Mutating a minibinder against a DUF2513 domain-containing protein

The target was a DUF2513 domain-containing protein from Roseobacteraceae.

Target sequence: MTNVEASKVFFGVVLARLQNSFPAAVHLKLDDLWPDFEILAAGSGLSVKDGKRSSRQVPIGEVAQNDQLKVHYMKLMLGWMKADGFIHSDPTSDFPYDYVLSSKSLAILGQPFGEGKTTLGAALSQATGRIGEAVQNEIISQIADKVFDAAQGWLG

Starting binder: SELGRLLYDEAFRDVKDVLLAFGEDVDEDAIREDIDDTYAEWKEELGFDFGDPNLDEETFDRFKDAVLDRVRAR

Here is the predicted structure of the unmutated complex.
Amino acid sequence: MTNVEASKVFFGVVLARLQNSFPAAVHLKLDDLWPDFEILAAGSGLSVKDGKRSSRQVPIGEVAQNDQLKVHYMKLMLGWMKADGFIHSDPTSDFPYDYVLSSKSLAILGQPFGEGKTTLGAALSQATGRIGEAVQNEIISQIADKVFDAAQGWLG
Amino acid sequence: SELGRLLYDEAFRDVKDVLLAFGEDVDEDAIREDIDDTYAEWKEELGFDFGDPNLDEETFDRFKDAVLDRVRAR
């Protein structure tokens, strides 16, 4: 799994967490996000920069053992999601990772997925309730990929 | 020094960010005390100095890990 593929998974995990509380903002915490992300990204080739001033890349296995590197990755991802208009922050919040879905993200999650009247958001919500099963990991990866591809078409 | 102040502030901010991201209680005075204590120890034992232009990123990251461990052990 490449950095982009793993980052699509993290993107999906964040959207799933935020849609469950919409319209209330959520204090995004690594205790809530990282276990789901790590399960889905298991065996990936994901690497992260070894700090703000270093160009050295650190494999996911080393990242998983260092809470500073986990936080650095989360900040990069949430910063990108905010900059590209997927999430909004409350500037008056004392918590640095207090976010809610944007209208762009709601529109993406409302797109059809699979047969019938199922949406990407509904499929993502159902799949995140079953994280930890090998079949569910593959389904979540496919949903995250479609959410990211829909987001790219939206930017595009 | 200017560099020393910047690295102190960065260490404080980075330790606080980890605690917040994990939903842990933040006591800013405790963080500062643990930075000060860890710095005094590392300065005496290892010659660690925020003002050293040769201080590499890996050593600074290990210092922050040591501070974080100290804060969490309270």

All structures and binding effects described here were computed, and none were measured.

1. The first mutant was K16R/E58D/D69A, at binder positions that had no steady hold on the target. Predicted affinity rose, and this became the current lead. Arg16 and Ala69 made no lasting contact, and Asp58 sat near the like-charged target Asp50. Binder Asp17 picked up target Phe95, while binder Ala21 lost target Tyr97. These shifts did not clearly explain the gain, and no single mutation could be credited.

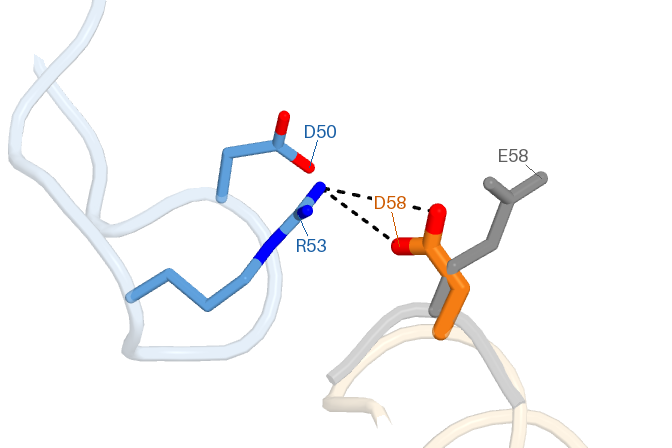
E58D near target Asp50 and Arg53, with the old side chain in gray, the new one in orange and target residues in blue. Each close-up shows one of several predicted models, with close polar atoms joined by dashes; the discussion ignores those that don't recur across predictions.

2. L20N/D58E/R72S replaced Leu20, which lay against target Phe95, Asp58 near target Asp50, and Arg72, which formed a salt bridge with target Asp67. Predicted affinity fell sharply, and the model could not place the binder reliably. Losing the salt bridge was a plausible cause, though the mutations could not be separated.

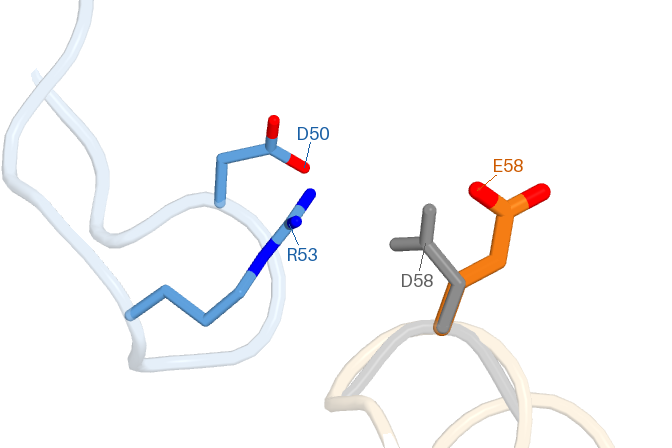
D58E near target Asp50 and Arg53, with the mutant laid onto the earlier design's pose.

3. R72Y changed only the arginine paired with target Asp67. By the model, this mutant was far less likely to bind, and no dependable pose emerged. Tyrosine carries no positive charge, which suggested that the charge pair helped hold the binder in place.

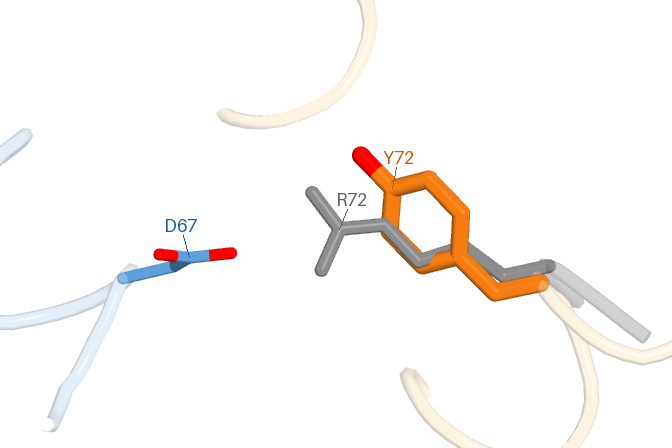
R72Y beside target Asp67, with the mutant laid onto the earlier design's pose.

4. In the binder's first helix, F22I swapped out a ring that rested on target Leu30 and Asp67. A large decrease in predicted affinity followed, with no well-defined complex. Isoleucine is also hydrophobic, but it is shorter and branches near the backbone, so it probably could not fill the ring's space.

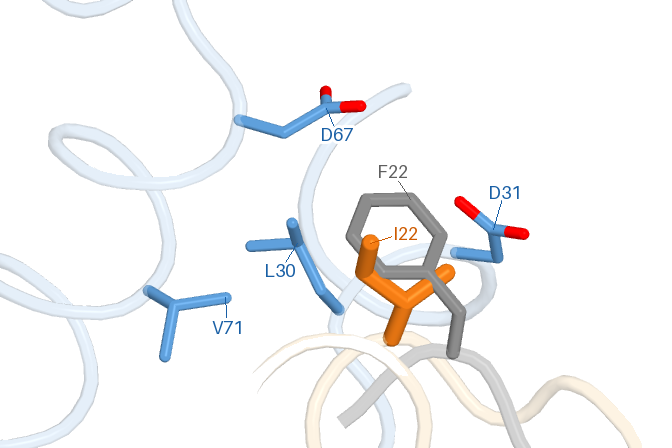
F22I with target Leu30, Asp31, Asp67 and Val71.

5. Next came E10Y/R16V/V18T. Glu10 grazed target Lys52, Arg16 had no regular partner, and Val18 nestled against target Asp67, Gln68 and Val71. Predicted affinity fell. Thr18 kept Asp67 and Val71 but lost Gln68, and neither Tyr10 nor Val16 engaged the target. Binder Asp61 also lost its backbone hydrogen bond to target Gln68. A hydroxyl in the valine's packing site may have hurt, as may the other mutations.

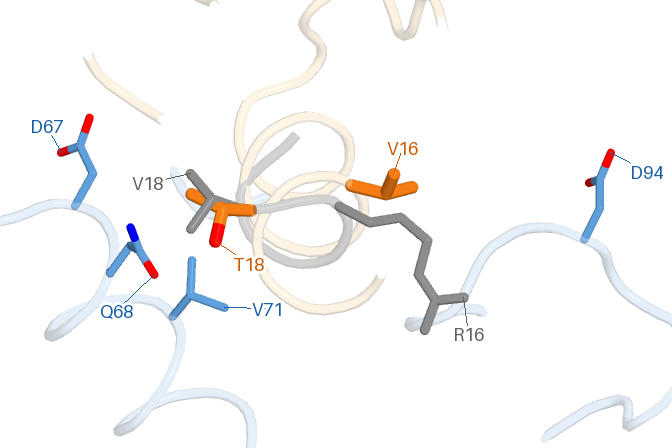
V18T and R16V with target Asp67, Gln68, Val71 and Asp94.

6. E10Q/E57D/R70A altered Glu10 at the edge of target Lys52, Glu57 against target Arg53, and Arg70, which had no steady contact. The mutant was less likely to bind, by the model. Asp57 nevertheless formed a salt bridge with Arg53 and touched target Gly51, while Gln10 and Ala70 found no partners. Binder Asp17 lost target Phe95. The cause was unclear, but a new salt bridge did not guarantee a net gain.

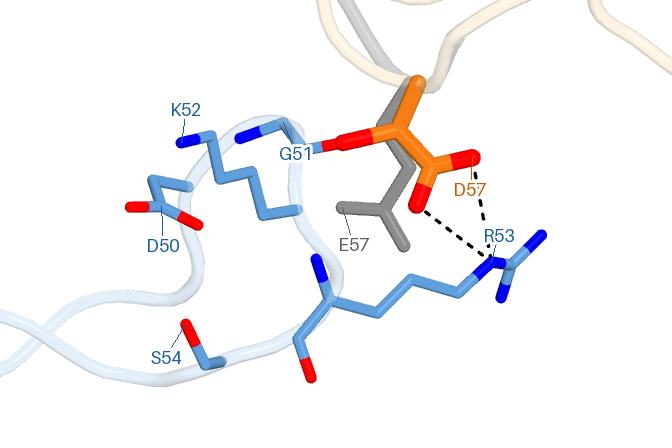
E57D beside the target stretch from Asp50 to Ser54.

7. D14K reversed the charge of a first-helix residue that only brushed target Gln68. Predicted affinity decreased steeply, and the binder's placement became uncertain. So light a contact could not explain this. Repulsion from target lysines such as Lys49 and Lys52 was one possibility.

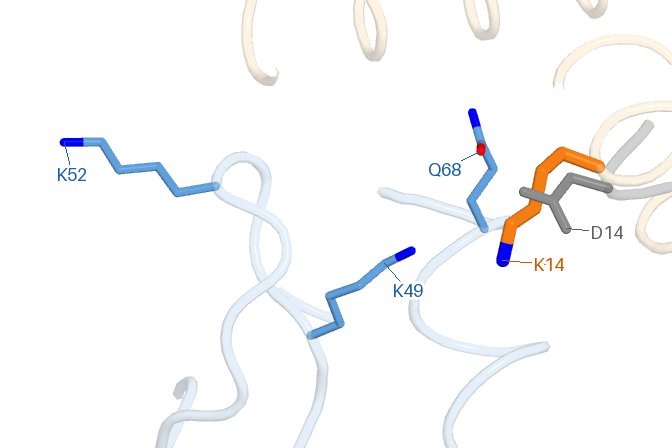
D14K with target Lys49, Lys52 and Gln68.

8. With V18Q, the valine against target Asp67, Gln68 and Val71 became a glutamine. The model rated this mutant much less likely to bind and gave no reliable pose. Together with the threonine mutant, this suggested a snug site suited to a compact, nonpolar side chain.

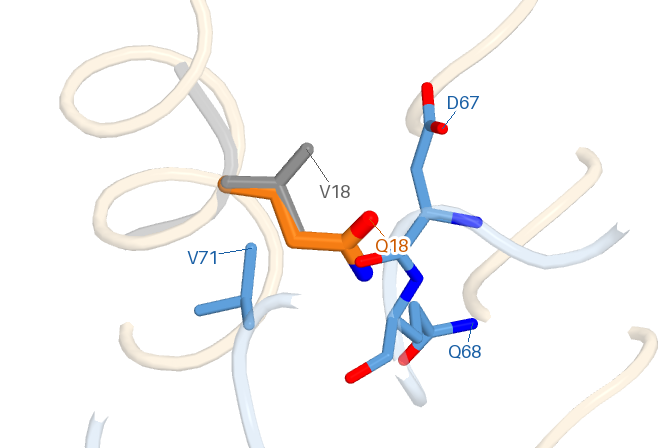
V18Q near target Asp67, Gln68 and Val71, with the mutant laid onto the earlier design's pose.

9. D61F, in the third helix, replaced an aspartate that shared a backbone hydrogen bond with target Gln68. Predicted affinity increased substantially, making this the current lead. Phe61 kept the bond and also packed against target Asn66, Gln68 and Leu69, although binder Val18 lost target Asp67. The ring likely buried surface that the small, charged aspartate had left exposed, including the hydrophobic Leu69.

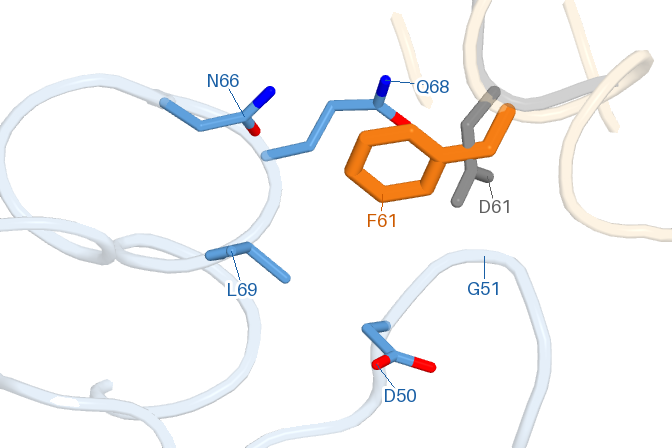
D61F with target Asp50, Gly51, Asn66, Gln68 and Leu69.

10. L20F/F22Y/R72I involved Leu20, now on target Pro96, Phe22 on target Leu30, Asp67 and Val71, and the Arg72 salt bridge. Predicted affinity went down. Phe20 lay against target Pro96 and Tyr97 and made a backbone hydrogen bond with target His27. Tyr22 hydrogen-bonded to Asp67 but lost Val71, and Ile72 had no stable contact. The new bonds may not have repaid the missing salt bridge, although this time a pose survived without it.

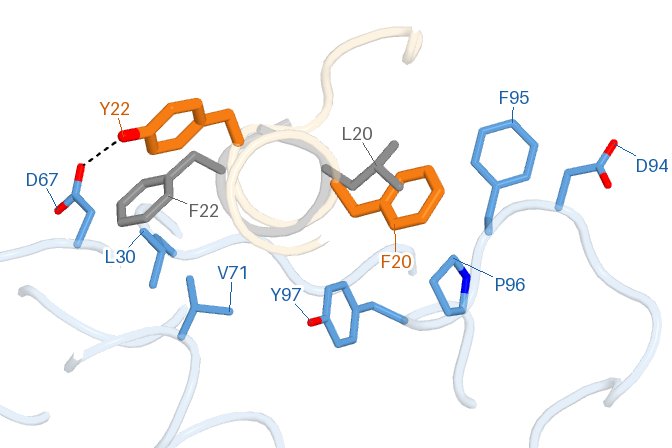
F22Y and L20F with target Leu30, Asp67, Val71, Phe95, Pro96 and Tyr97.

11. L68A shortened a third-helix leucine with no steady target contact. The result was a large fall in predicted affinity. Ala68 made no lasting contact either, but binder Phe22 lost target Val71 and binder Asp65 lost its hydrogen bond to target Gln68. The leucine perhaps supported the packing of the binder's helices, keeping those residues in position.

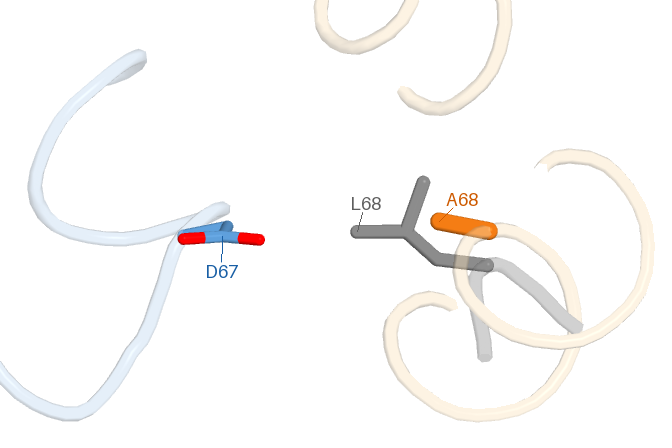
L68A near target Asp67.

12. L20N was then made alone, replacing the leucine that rested on target Pro96. By the model, this mutant was more likely to bind, and it became the current lead. Asn20 hydrogen-bonded to the backbone of target Phe95. Binder Glu57 gained target Gly51, while binder Phe22 lost target Val71. A small amide probably suited the loop's exposed backbone. This pointed to the other mutations in mutant 2 as the trouble, though that design also lacked Phe61.

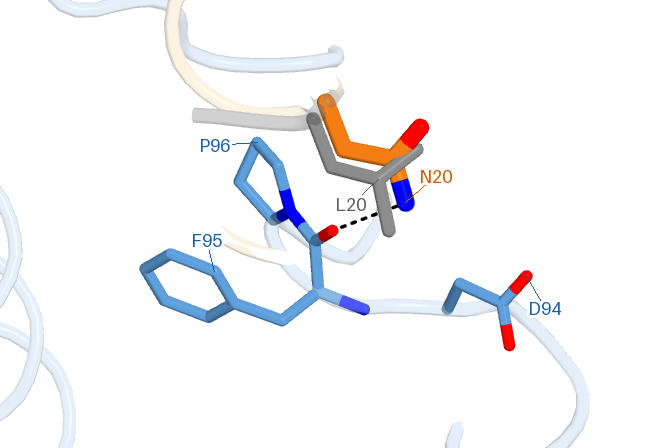
L20N beside target Asp94, Phe95 and Pro96.

13. F61T exchanged the ring on target Asn66, Gln68 and Leu69 for a small polar side chain. Predicted affinity fell a long way. Thr61 held no steady contact, losing even the backbone hydrogen bond. Binder Arg16 now touched target Asp94, and binder Glu28 came close to that same negative charge. Without the ring as an anchor, the binder seemed to have shifted.

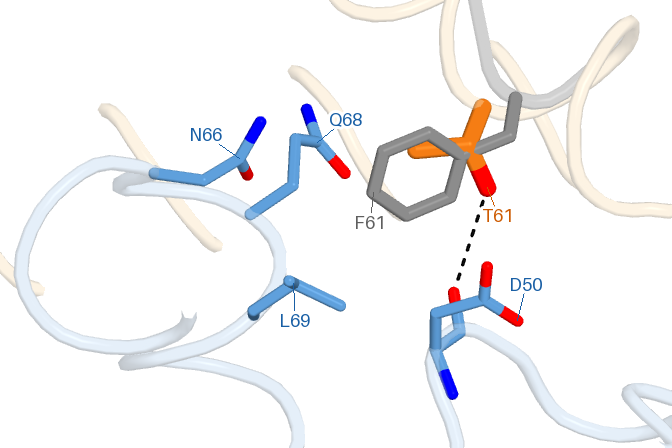
F61T with target Asp50, Asn66, Gln68 and Leu69.

14. E10K reversed the charge of Glu10, which had no persistent target contact in the current lead. Predicted affinity decreased greatly. Lys10 found no partner, while binder Asp17 and Asn20 both lost their contacts with target Phe95, and Asn20 moved onto target Pro96. Longer-range repulsion from target Lys52 was a possible reason.

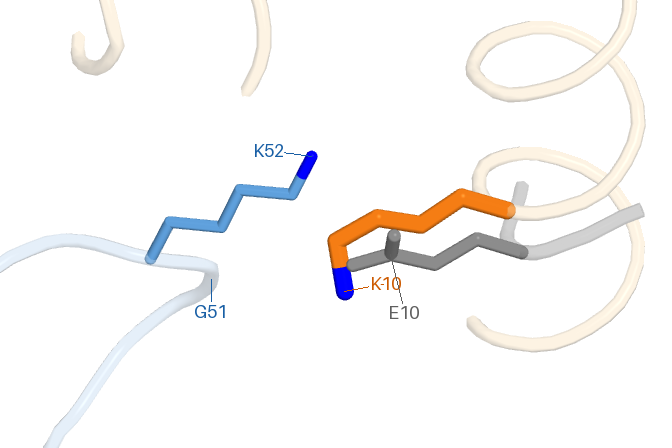
E10K near target Gly51 and Lys52.

15. D17Y removed an aspartate that formed a salt bridge with target Lys75 and leaned on target Phe95. This mutant was far less likely to bind, according to the model. Tyr17 only skimmed target Val71, Lys75 and Phe95. It apparently gave up the charge pair without gaining real packing in return.

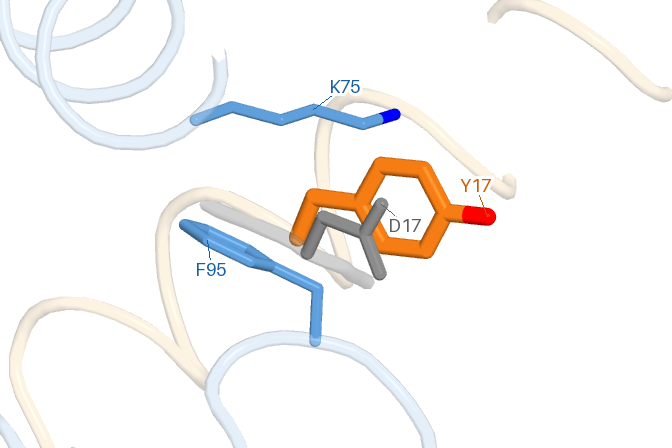
D17Y with target Lys75 and Phe95.

16. E10Y, by itself this time, put a neutral ring in place of the unpaired glutamate. Predicted affinity decreased, though less than with lysine. Tyr10 made no steady contact, and binder Asp17 and Asn20 again let go of target Phe95. The ordering fit a preference for negative charge here, and this mutation may have contributed to the result of mutant 5.

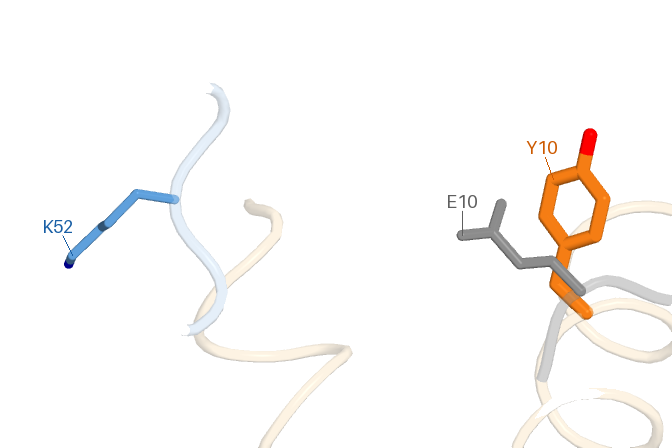
E10Y near target Lys52.

17. E10R/E57D/F61M changed the unpaired Glu10, Glu57 on target Gly51 and the Lys52 backbone, and Phe61 on target Asn66, Gln68 and Leu69. There was a steep drop in predicted affinity. Arg10 had no partner, while Asp57 kept the hydrogen bond to Lys52 and packed along target Asp50 to Lys52. Met61 retained the backbone bond to Gln68 but packed only on Leu69. Both the positive charge at position 10 and the missing ring were plausible causes.

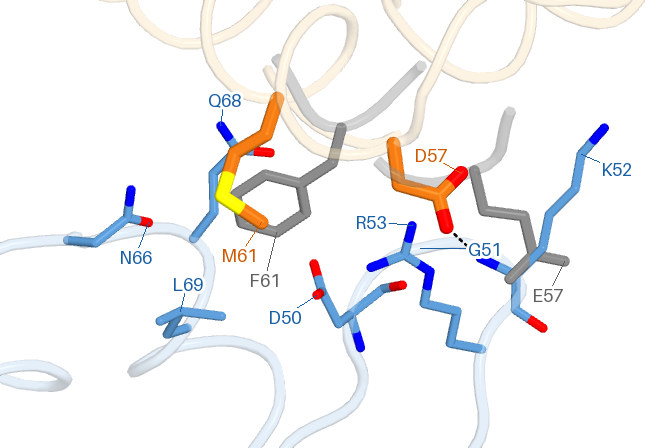
F61M and E57D with target Asp50 to Arg53, Asn66, Gln68 and Leu69.

18. L7Q/D14E/F61L replaced Leu7, which had no regular target contact, Asp14, which grazed target Lys75, and the Phe61 ring on target Asn66, Gln68 and Leu69. Predicted affinity fell. Gln7 made no steady contact, and Glu14 just reached target Gln68. Leu61 kept its packing and backbone bond with Gln68 but lost Asn66 and Leu69. Reduced coverage was a likely contributor, though it was not tested alone.

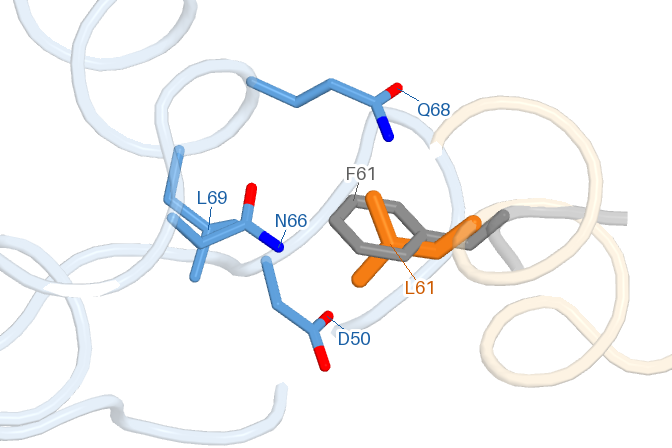
F61L with target Asp50, Asn66, Gln68 and Leu69.

The best design overall was mutant 12, which carried K16R/L20N/E58D/D61F/D69A. Its predicted affinity was far above that of the start, and its interface was modelled with confidence.

Final binder: SELGRLLYDEAFRDVRDVLNAFGEDVDEDAIREDIDDTYAEWKEELGFDFGDPNLDEDTFFRFKDAVLARVRAR

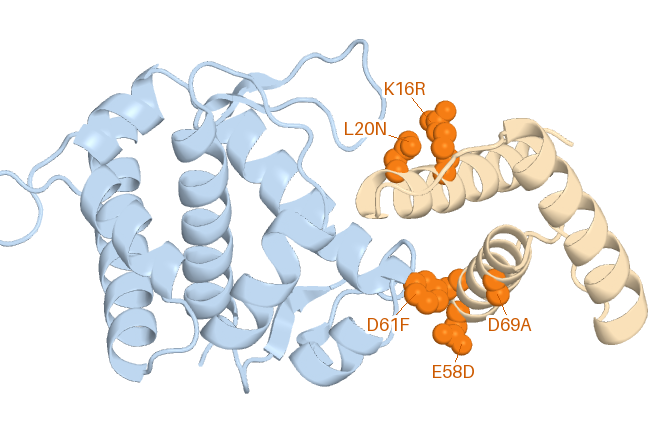
The final complex, with the target in pale blue, the binder in pale orange and side chains that differ from the start as orange spheres.

The predictions favored a binder that covered the target helix around Asp67 to Lys75 with well-fitted nonpolar side chains, flanked by charge pairs. They favored a broad aromatic ring at binder position 61, over target Asn66, Gln68 and Leu69. Compact Val18 suited target Gln68 and Val71, and the Phe22 ring suited target Leu30 and Asp67. The preferred charges were negative at binder 17, for target Lys75, and positive at binder 72, for target Asp67. At binder 20, a small amide able to reach the target Phe95 backbone beat leucine.

Binder Ala21 packed on target Leu30 and Val71 and hydrogen-bonded to Leu30 backbone to backbone, while binder Lys64 and Asp65 engaged target Gln68, but none of these was varied. Binder Glu57 held the target loop at Gly51 and Lys52, and was only changed alongside other mutations.

The predictions argued against positive charge at binder positions 10 and 14, polar residues at 18, smaller side chains at 22 or 61, and loss of either salt bridge. They also favored keeping binder Glu10 and Leu68, even though neither had a steady contact with the target.